Point mutants of a minibinder against a bacterial sensory transduction regulator

The target, a sensory transduction regulator from Alphaproteobacteria: MTQNVATDLPELGDPIELVARFVVRQDWFLKQTRAGSVLVDVPGQWGTYQLSVDWQDELQTLSVRATLDLLFDDVPLPRLETLLSDLNSHLFLGHFRLTPDQRQVQLHYVLPLRGAGGATPEQIEDVVDILLGQCEQAAPAFAQLVFTPDRPASSARLVMAPVAGEA

The starting minibinder, 80 residues long: RRPLTLFQALIRYLRDEGYSADEDELEPLFRFSRAFREKARYYSDPEVVFQKVAAEFGGEPGVARQLRIFRRFLRYLAAQ

Predicted complex (target, then binder):
Amino acid sequence: MTQNVATDLPELGDPIELVARFVVRQDWFLKQTRAGSVLVDVPGQWGTYQLSVDWQDELQTLSVRATLDLLFDDVPLPRLETLLSDLNSHLFLGHFRLTPDQRQVQLHYVLPLRGAGGATPEQIEDVVDILLGQCEQAAPAFAQLVFTPDRPASSARLVMAPVAGEA
Amino acid sequence: RRPLTLFQALIRYLRDEGYSADEDELEPLFRFSRAFREKARYYSDPEVVFQKVAAEFGGEPGVARQLRIFRRFLRYLAAQ
């Protein structure tokens, strides 16, 4: 089949390979690469996010998950669910949810690619950048919730810590 | 069970020590944790790493107390 040279198609590639190349270019910590899967530690303002990207070959979809660097073991579920609902109502992409073990919160987005023949580098970069940016914007609220799950607000407690120099 | 990250351990330490703080009082501690982790890629001695963090933030008004708390936290971790 001869290619028509008058118009070029978008530059398409393997989504997982494109993610791996983007991660290397960002100098993020690539923890694991397997066929169809990438796991990355991403340094952020509010901790290290764990970025997990998986290709679902049966559905031709790319699943992108970013897990916050917080543990919610001691947070009453109704308070966490209220915050999730509030934040999710303002998201551009994806949704925050509890991880299956109910200990962490992750932002999850699915990019359907059936019929596309791949993804562009720009699609991958935009999805990852937007998801991580949303994590950065949401993380302070989640951190505050984890720090004071059932207490009344008290701004004076930080000064109680003994800080007598090196002692 | 996965080990706690530095950030997770800091939050637990602050809660166990009875701190009560709003976002503005917590924010410098988050910045110190990030800076500590980045510098710890290049130095193995936690006190050296802390000194580098303190040098980065030591001129900033209003964070001296949080730097002292962060140092106590690091020493607590080292004793575990």

The site on the target comprised a strand-and-loop stretch from Asp41 to Thr48, a loop from Asp69 to Asp74, and a helix bearing Ala143, Gln144, Val146 and Phe147. All structures and binding effects described here were computed rather than measured. Each mutant was compared with the parent sequence, meaning the best design up to that point. The starting design could not be placed on the target with confidence.

Mutant 1. The E23Y variant, altered in the binder's second helix, was predicted to bind about as strongly as the parent sequence and was not kept. Neither glutamate nor tyrosine gave a reliable pose, so there were no contacts to interpret.

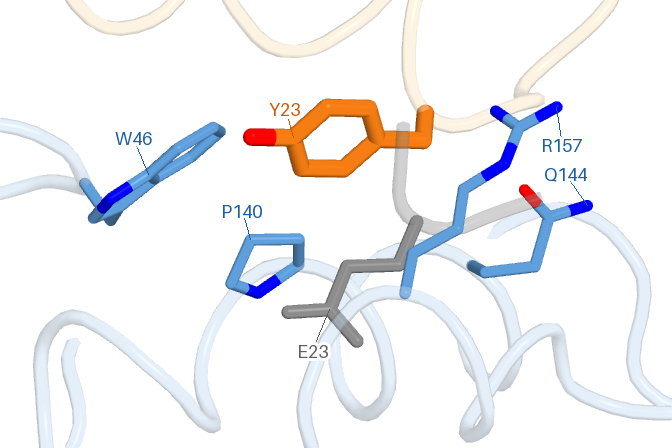
E23Y, with the old side chain in gray, the new one in orange, and target Trp46, Pro140, Gln144 and Arg157 in blue. These views use one predicted model apiece and draw its polar contacts as dashes; the text goes by what most predictions agree on, which may be fewer bonds.

Mutant 2. Next came Q8H, in the first helix, which diminished predicted binding and was dropped. The binder's placement was uncertain with either side chain, leaving the loss unexplained.

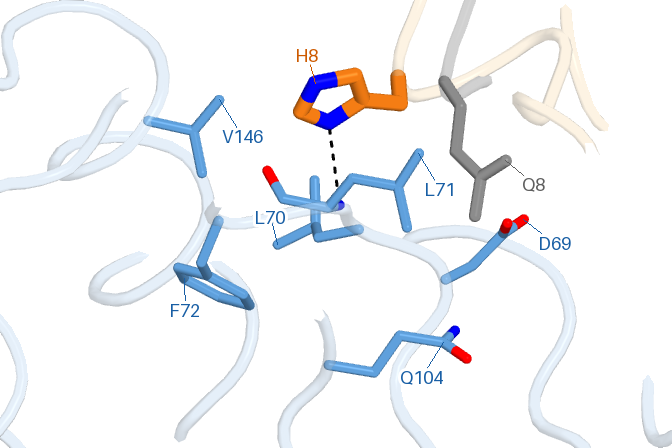
Q8H with target Asp69, Leu70, Leu71 and Phe72.

Mutant 3. Under F7L, also in the first helix, computed affinity moved sharply upward. The binder now took a defined position, with its Leu7 against target Asp69. The smaller aliphatic side chain may have fitted where a rigid ring could not. The mutation was carried forward.

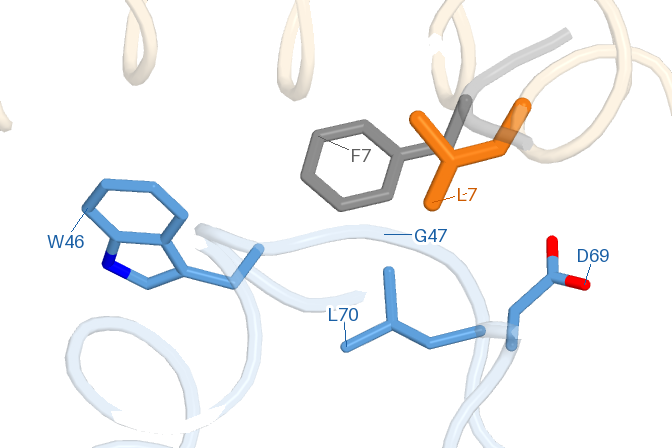
F7L with target Trp46, Gly47, Asp69 and Leu70.

Mutant 4. The R41L variant, modelled with the target, was a weaker binder and was discarded. Arg41, in the binder's second helix, had lain against target Phe29, whereas leucine found no lasting partner, perhaps for lack of reach. A new hydrogen bond from the binder's Ala21 backbone to target Gln144 did not compensate.

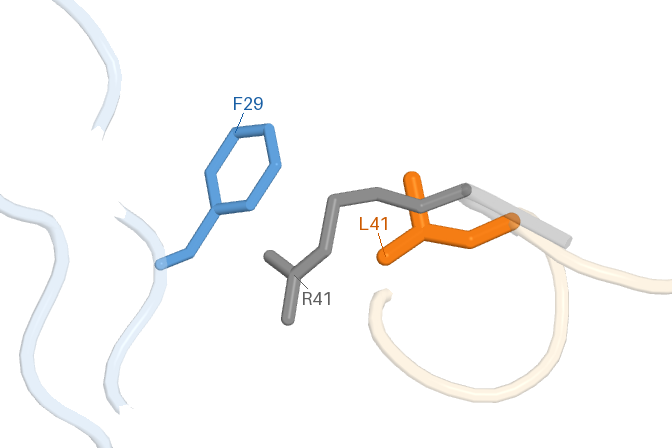
R41L with target Phe29.

Mutant 5. The A21L variant was predicted to bind far more strongly and became the parent sequence. From the loop after the binder's first helix, both alanine and leucine touched target Phe147. The larger side chain presumably buried more of that aromatic ring.

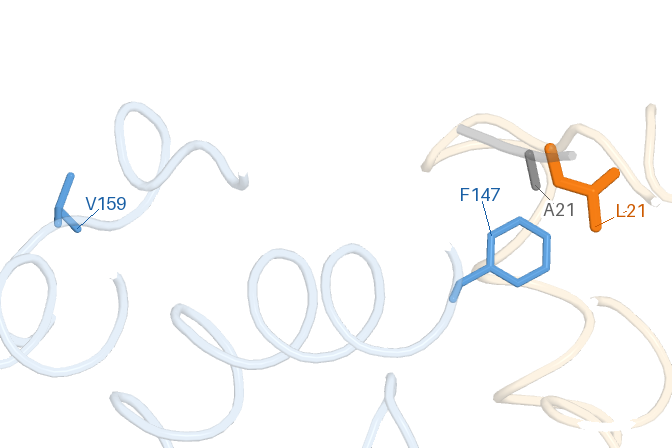
A21L with target Phe147 and Val159.

Mutant 6. L14A, in the first helix, diminished modelled binding and was rejected. Leucine had packed against target Phe147, which alanine only grazed, suggesting that the ring was left less well covered. Farther away, binder Arg34 lost target Pro43, and binder Arg37 lost target Asp41 and Thr48.

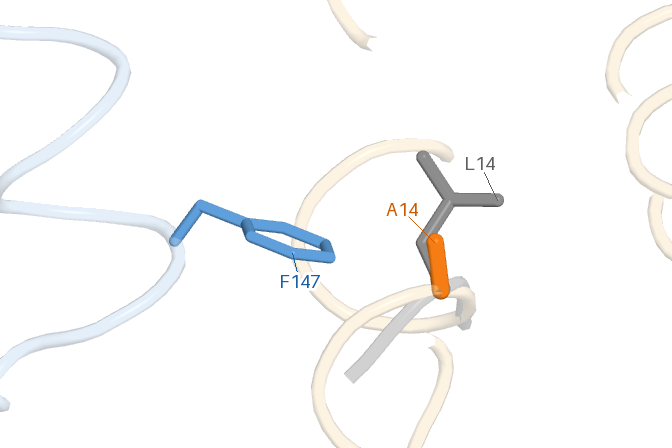
L14A with target Phe147.

Mutant 7. Under R15M, computed affinity fell steeply, so arginine stayed. From the first helix it had formed a salt bridge with target Asp74 and rested on target Phe147 and Pro149. Methionine kept only Phe147. Those losses may have contributed, although binder Arg12 took up a bridge to Asp74.

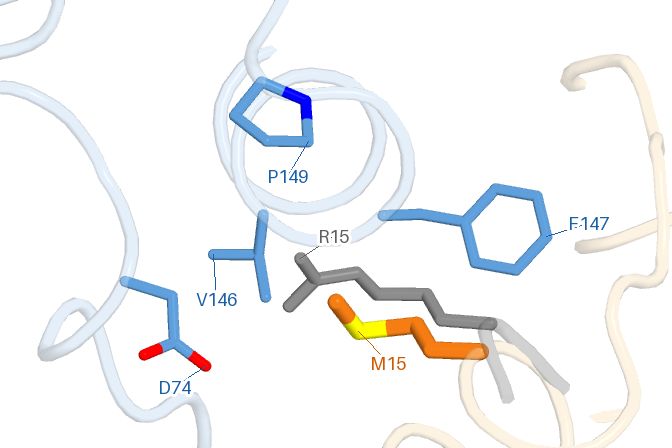
R15M with target Asp74, Val146, Phe147 and Pro149.

Mutant 8. The E27H variant was modelled as a stronger binder and was adopted. Glutamate, in the second helix, had already hydrogen-bonded to target Gln45 and touched target Trp46. Histidine did both and added a hydrogen bond to the Gln45 backbone, which plausibly secured the helix against this target loop.

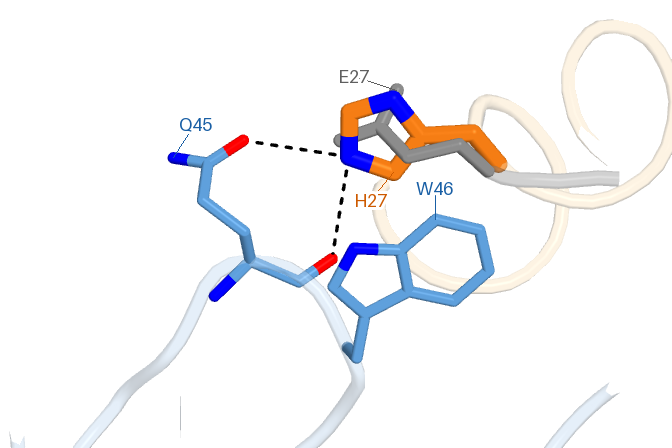
E27H with target Gln45 and Trp46.

Mutant 9. The L7F variant, a reversion, was predicted to bind far less strongly and was dropped. The ring reached beyond target Asp69 to Trp46 and Gly47, and binder Arg37 gained a hydrogen bond to target Thr48. However, binder His27 and Arg34 lost theirs to target Gln45 and Gly44, respectively, as though the extra bulk had disturbed the fit along that loop.

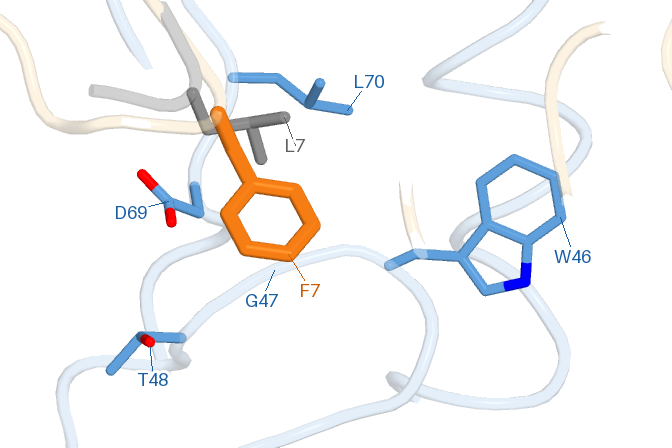
L7F with target Trp46, Gly47, Thr48, Asp69 and Leu70.

Mutant 10. L7N reduced expected binding, and leucine was retained. Asparagine still lay against target Asp69 and added a hydrogen bond to its backbone, while binder Gln8 picked up target Leu70. One bond may not have repaid the cost of taking a polar amide out of water.

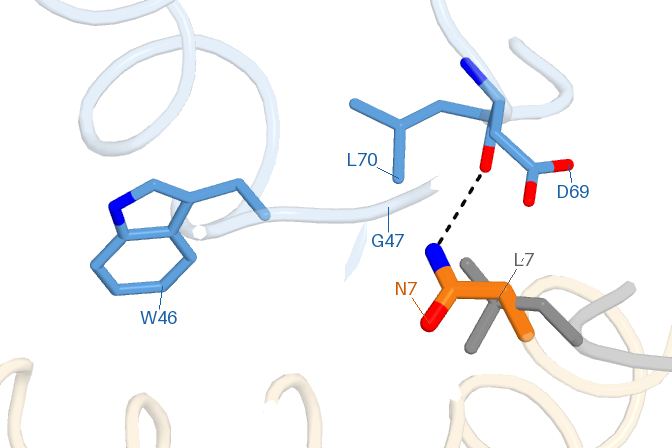
L7N with target Trp46, Gly47, Asp69 and Leu70.

Mutant 11. Under R41K, predicted affinity moved downward, and the parent sequence stood. Lysine kept the charge but, like leucine, lost target Phe29, suggesting that arginine's length and flat guanidinium group were what suited the ring. Relief of a like-charge approach between binder Arg37 and target Lys31 was not enough.

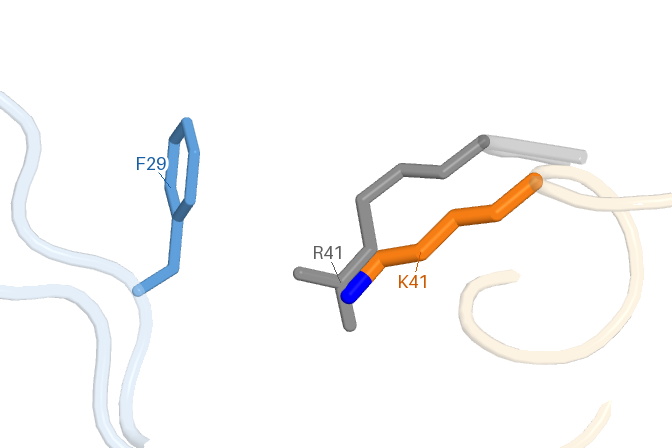
R41K with target Phe29.

Mutant 12. The R34V variant, as modelled, bound more tightly and was carried forward. Arginine, in the second helix, had touched target Pro43 and hydrogen-bonded to the Gly44 backbone. Valine gave up that bond and nestled against target Pro43 and Gly47. A compact nonpolar group apparently suited this proline and glycine surface.

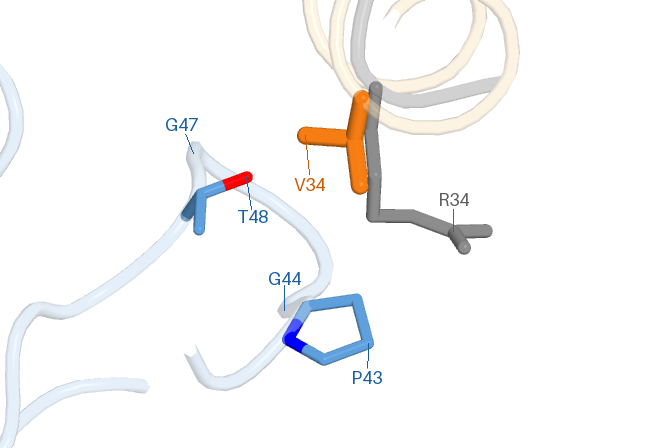
R34V with target Pro43, Gly44, Gly47 and Thr48.

Mutant 13. The D22E variant was expected to bind about as strongly as the parent sequence and was not adopted. Aspartate, in the binder's loop, had only brushed target Gln144. The longer glutamate made a salt bridge with target Arg151, perhaps too exposed to water to be worth much.

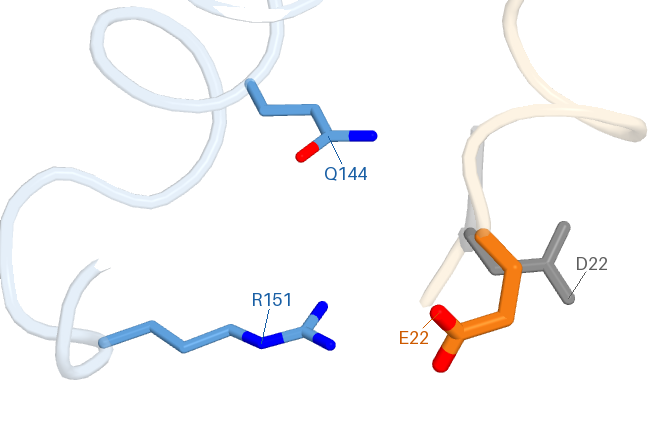
D22E with target Gln144 and Arg151.

Mutant 14. E23I left computed binding essentially unaffected and was set aside. Isoleucine kept glutamate's contact with target Trp46 and added Pro140 and Gln144, while binder Arg2 moved clear of the like-charged target Arg103. Binder His27 lost its bond to the target Gln45 backbone, possibly cancelling these gains.

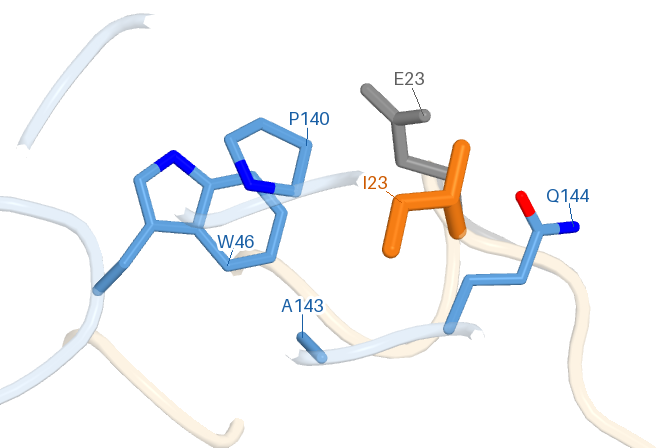
E23I with target Trp46, Pro140, Ala143 and Gln144.

Mutant 15. Under R12H, in the first helix, predicted affinity hardly moved, so arginine remained. Histidine gave up the salt bridge to target Asp74 and made no persistent contact. Binder Arg15, also paired with Asp74, may have sufficed, and binder Arg2 again drew away from target Arg103.

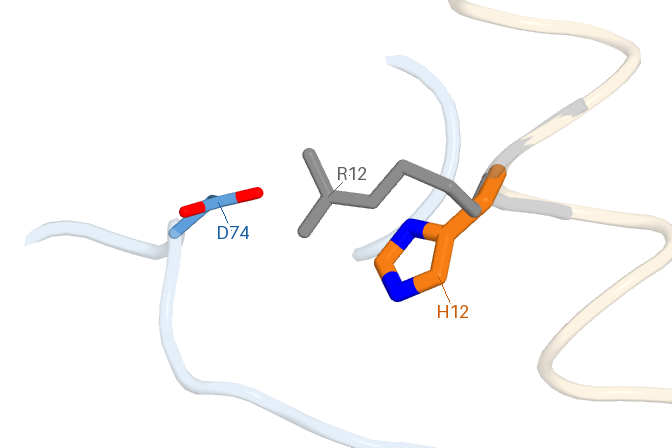
R12H with target Asp74.

Mutant 16. The H27R variant seemed no different as a binder in the model and was not kept. Arginine stayed against target Trp46 but lost both hydrogen bonds to target Gln45. The contacts did not explain this tolerance, which cautioned against crediting histidine's earlier gain to hydrogen bonding alone.

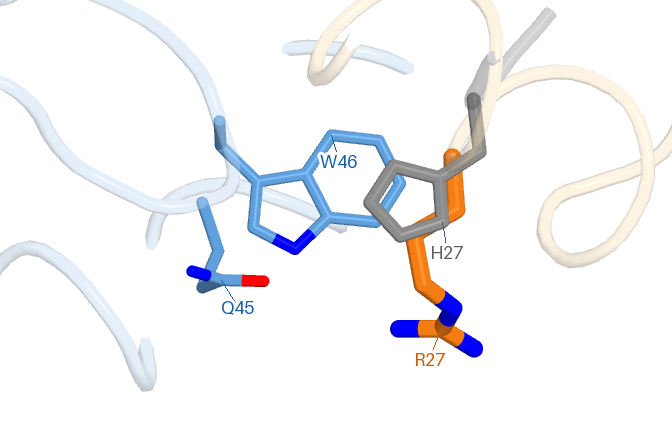
H27R with target Gln45 and Trp46.

Mutant 17. The R15V variant was predicted to bind about as well as the parent sequence, which stood. Like methionine, valine kept target Phe147 and lost Asp74 and Pro149, so those losses alone could not explain methionine's steep fall. The parent sequence had since changed at positions 27 and 34, and here binder Arg2 also left target Arg103, but the cause of the difference remained unclear.

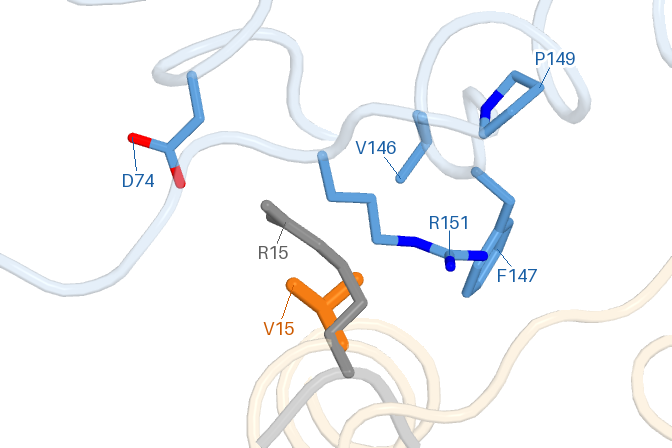
R15V with target Asp74, Val146, Phe147, Pro149 and Arg151.

Mutant 18. D22L had no appreciable effect on modelled binding and was not retained. Leucine, like aspartate, merely skimmed target Gln144, so this loop position probably offered little surface to bury.

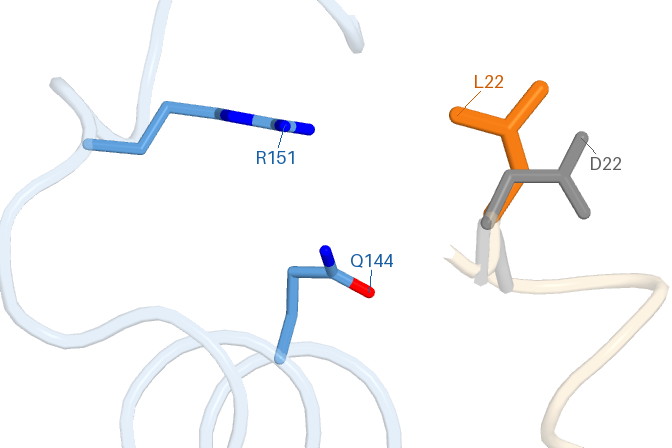
D22L with target Gln144 and Arg151.

The best design overall was mutant 12, combining F7L, A21L, E27H and R34V. It had a confidently modelled interface and was predicted to bind far better than the start.

Its sequence: RRPLTLLQALIRYLRDEGYSLDEDELHPLFRFSVAFREKARYYSDPEVVFQKVAAEFGGEPGVARQLRIFRRFLRYLAAQ

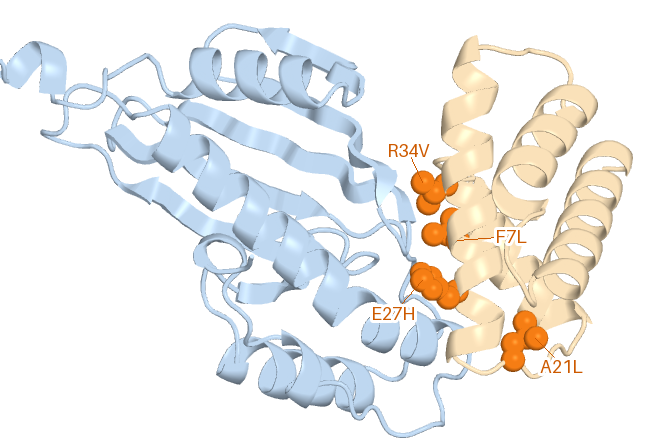
The final complex, with the target in pale blue, the binder in pale orange, and side chains that differ from the start as orange spheres.

The predictions favored a binder that covered target Phe147 with nonpolar side chains, notably Leu14 and Leu21, and placed leucine at position 7 beside target Asp69. Along the second helix they favored histidine or arginine at 27 against target Trp46, a compact valine at 34 against target Pro43 and Gly47, and arginine at 41 against target Phe29. Binder Phe30 packed against target Trp46, Leu70 and Ala143, and binder Arg37 bridged target Asp41 and Asp69, although neither position was varied.

The side chains to avoid in the binder, by the same predictions, were phenylalanine or asparagine at 7, alanine at 14 or 21, methionine at 15, and leucine or lysine at 41. Positions 12, 22 and 23 tolerated the changes tried without benefiting from them. On the whole, the models rewarded a well-sized side chain at the key packing positions more reliably than an extra hydrogen bond or salt bridge.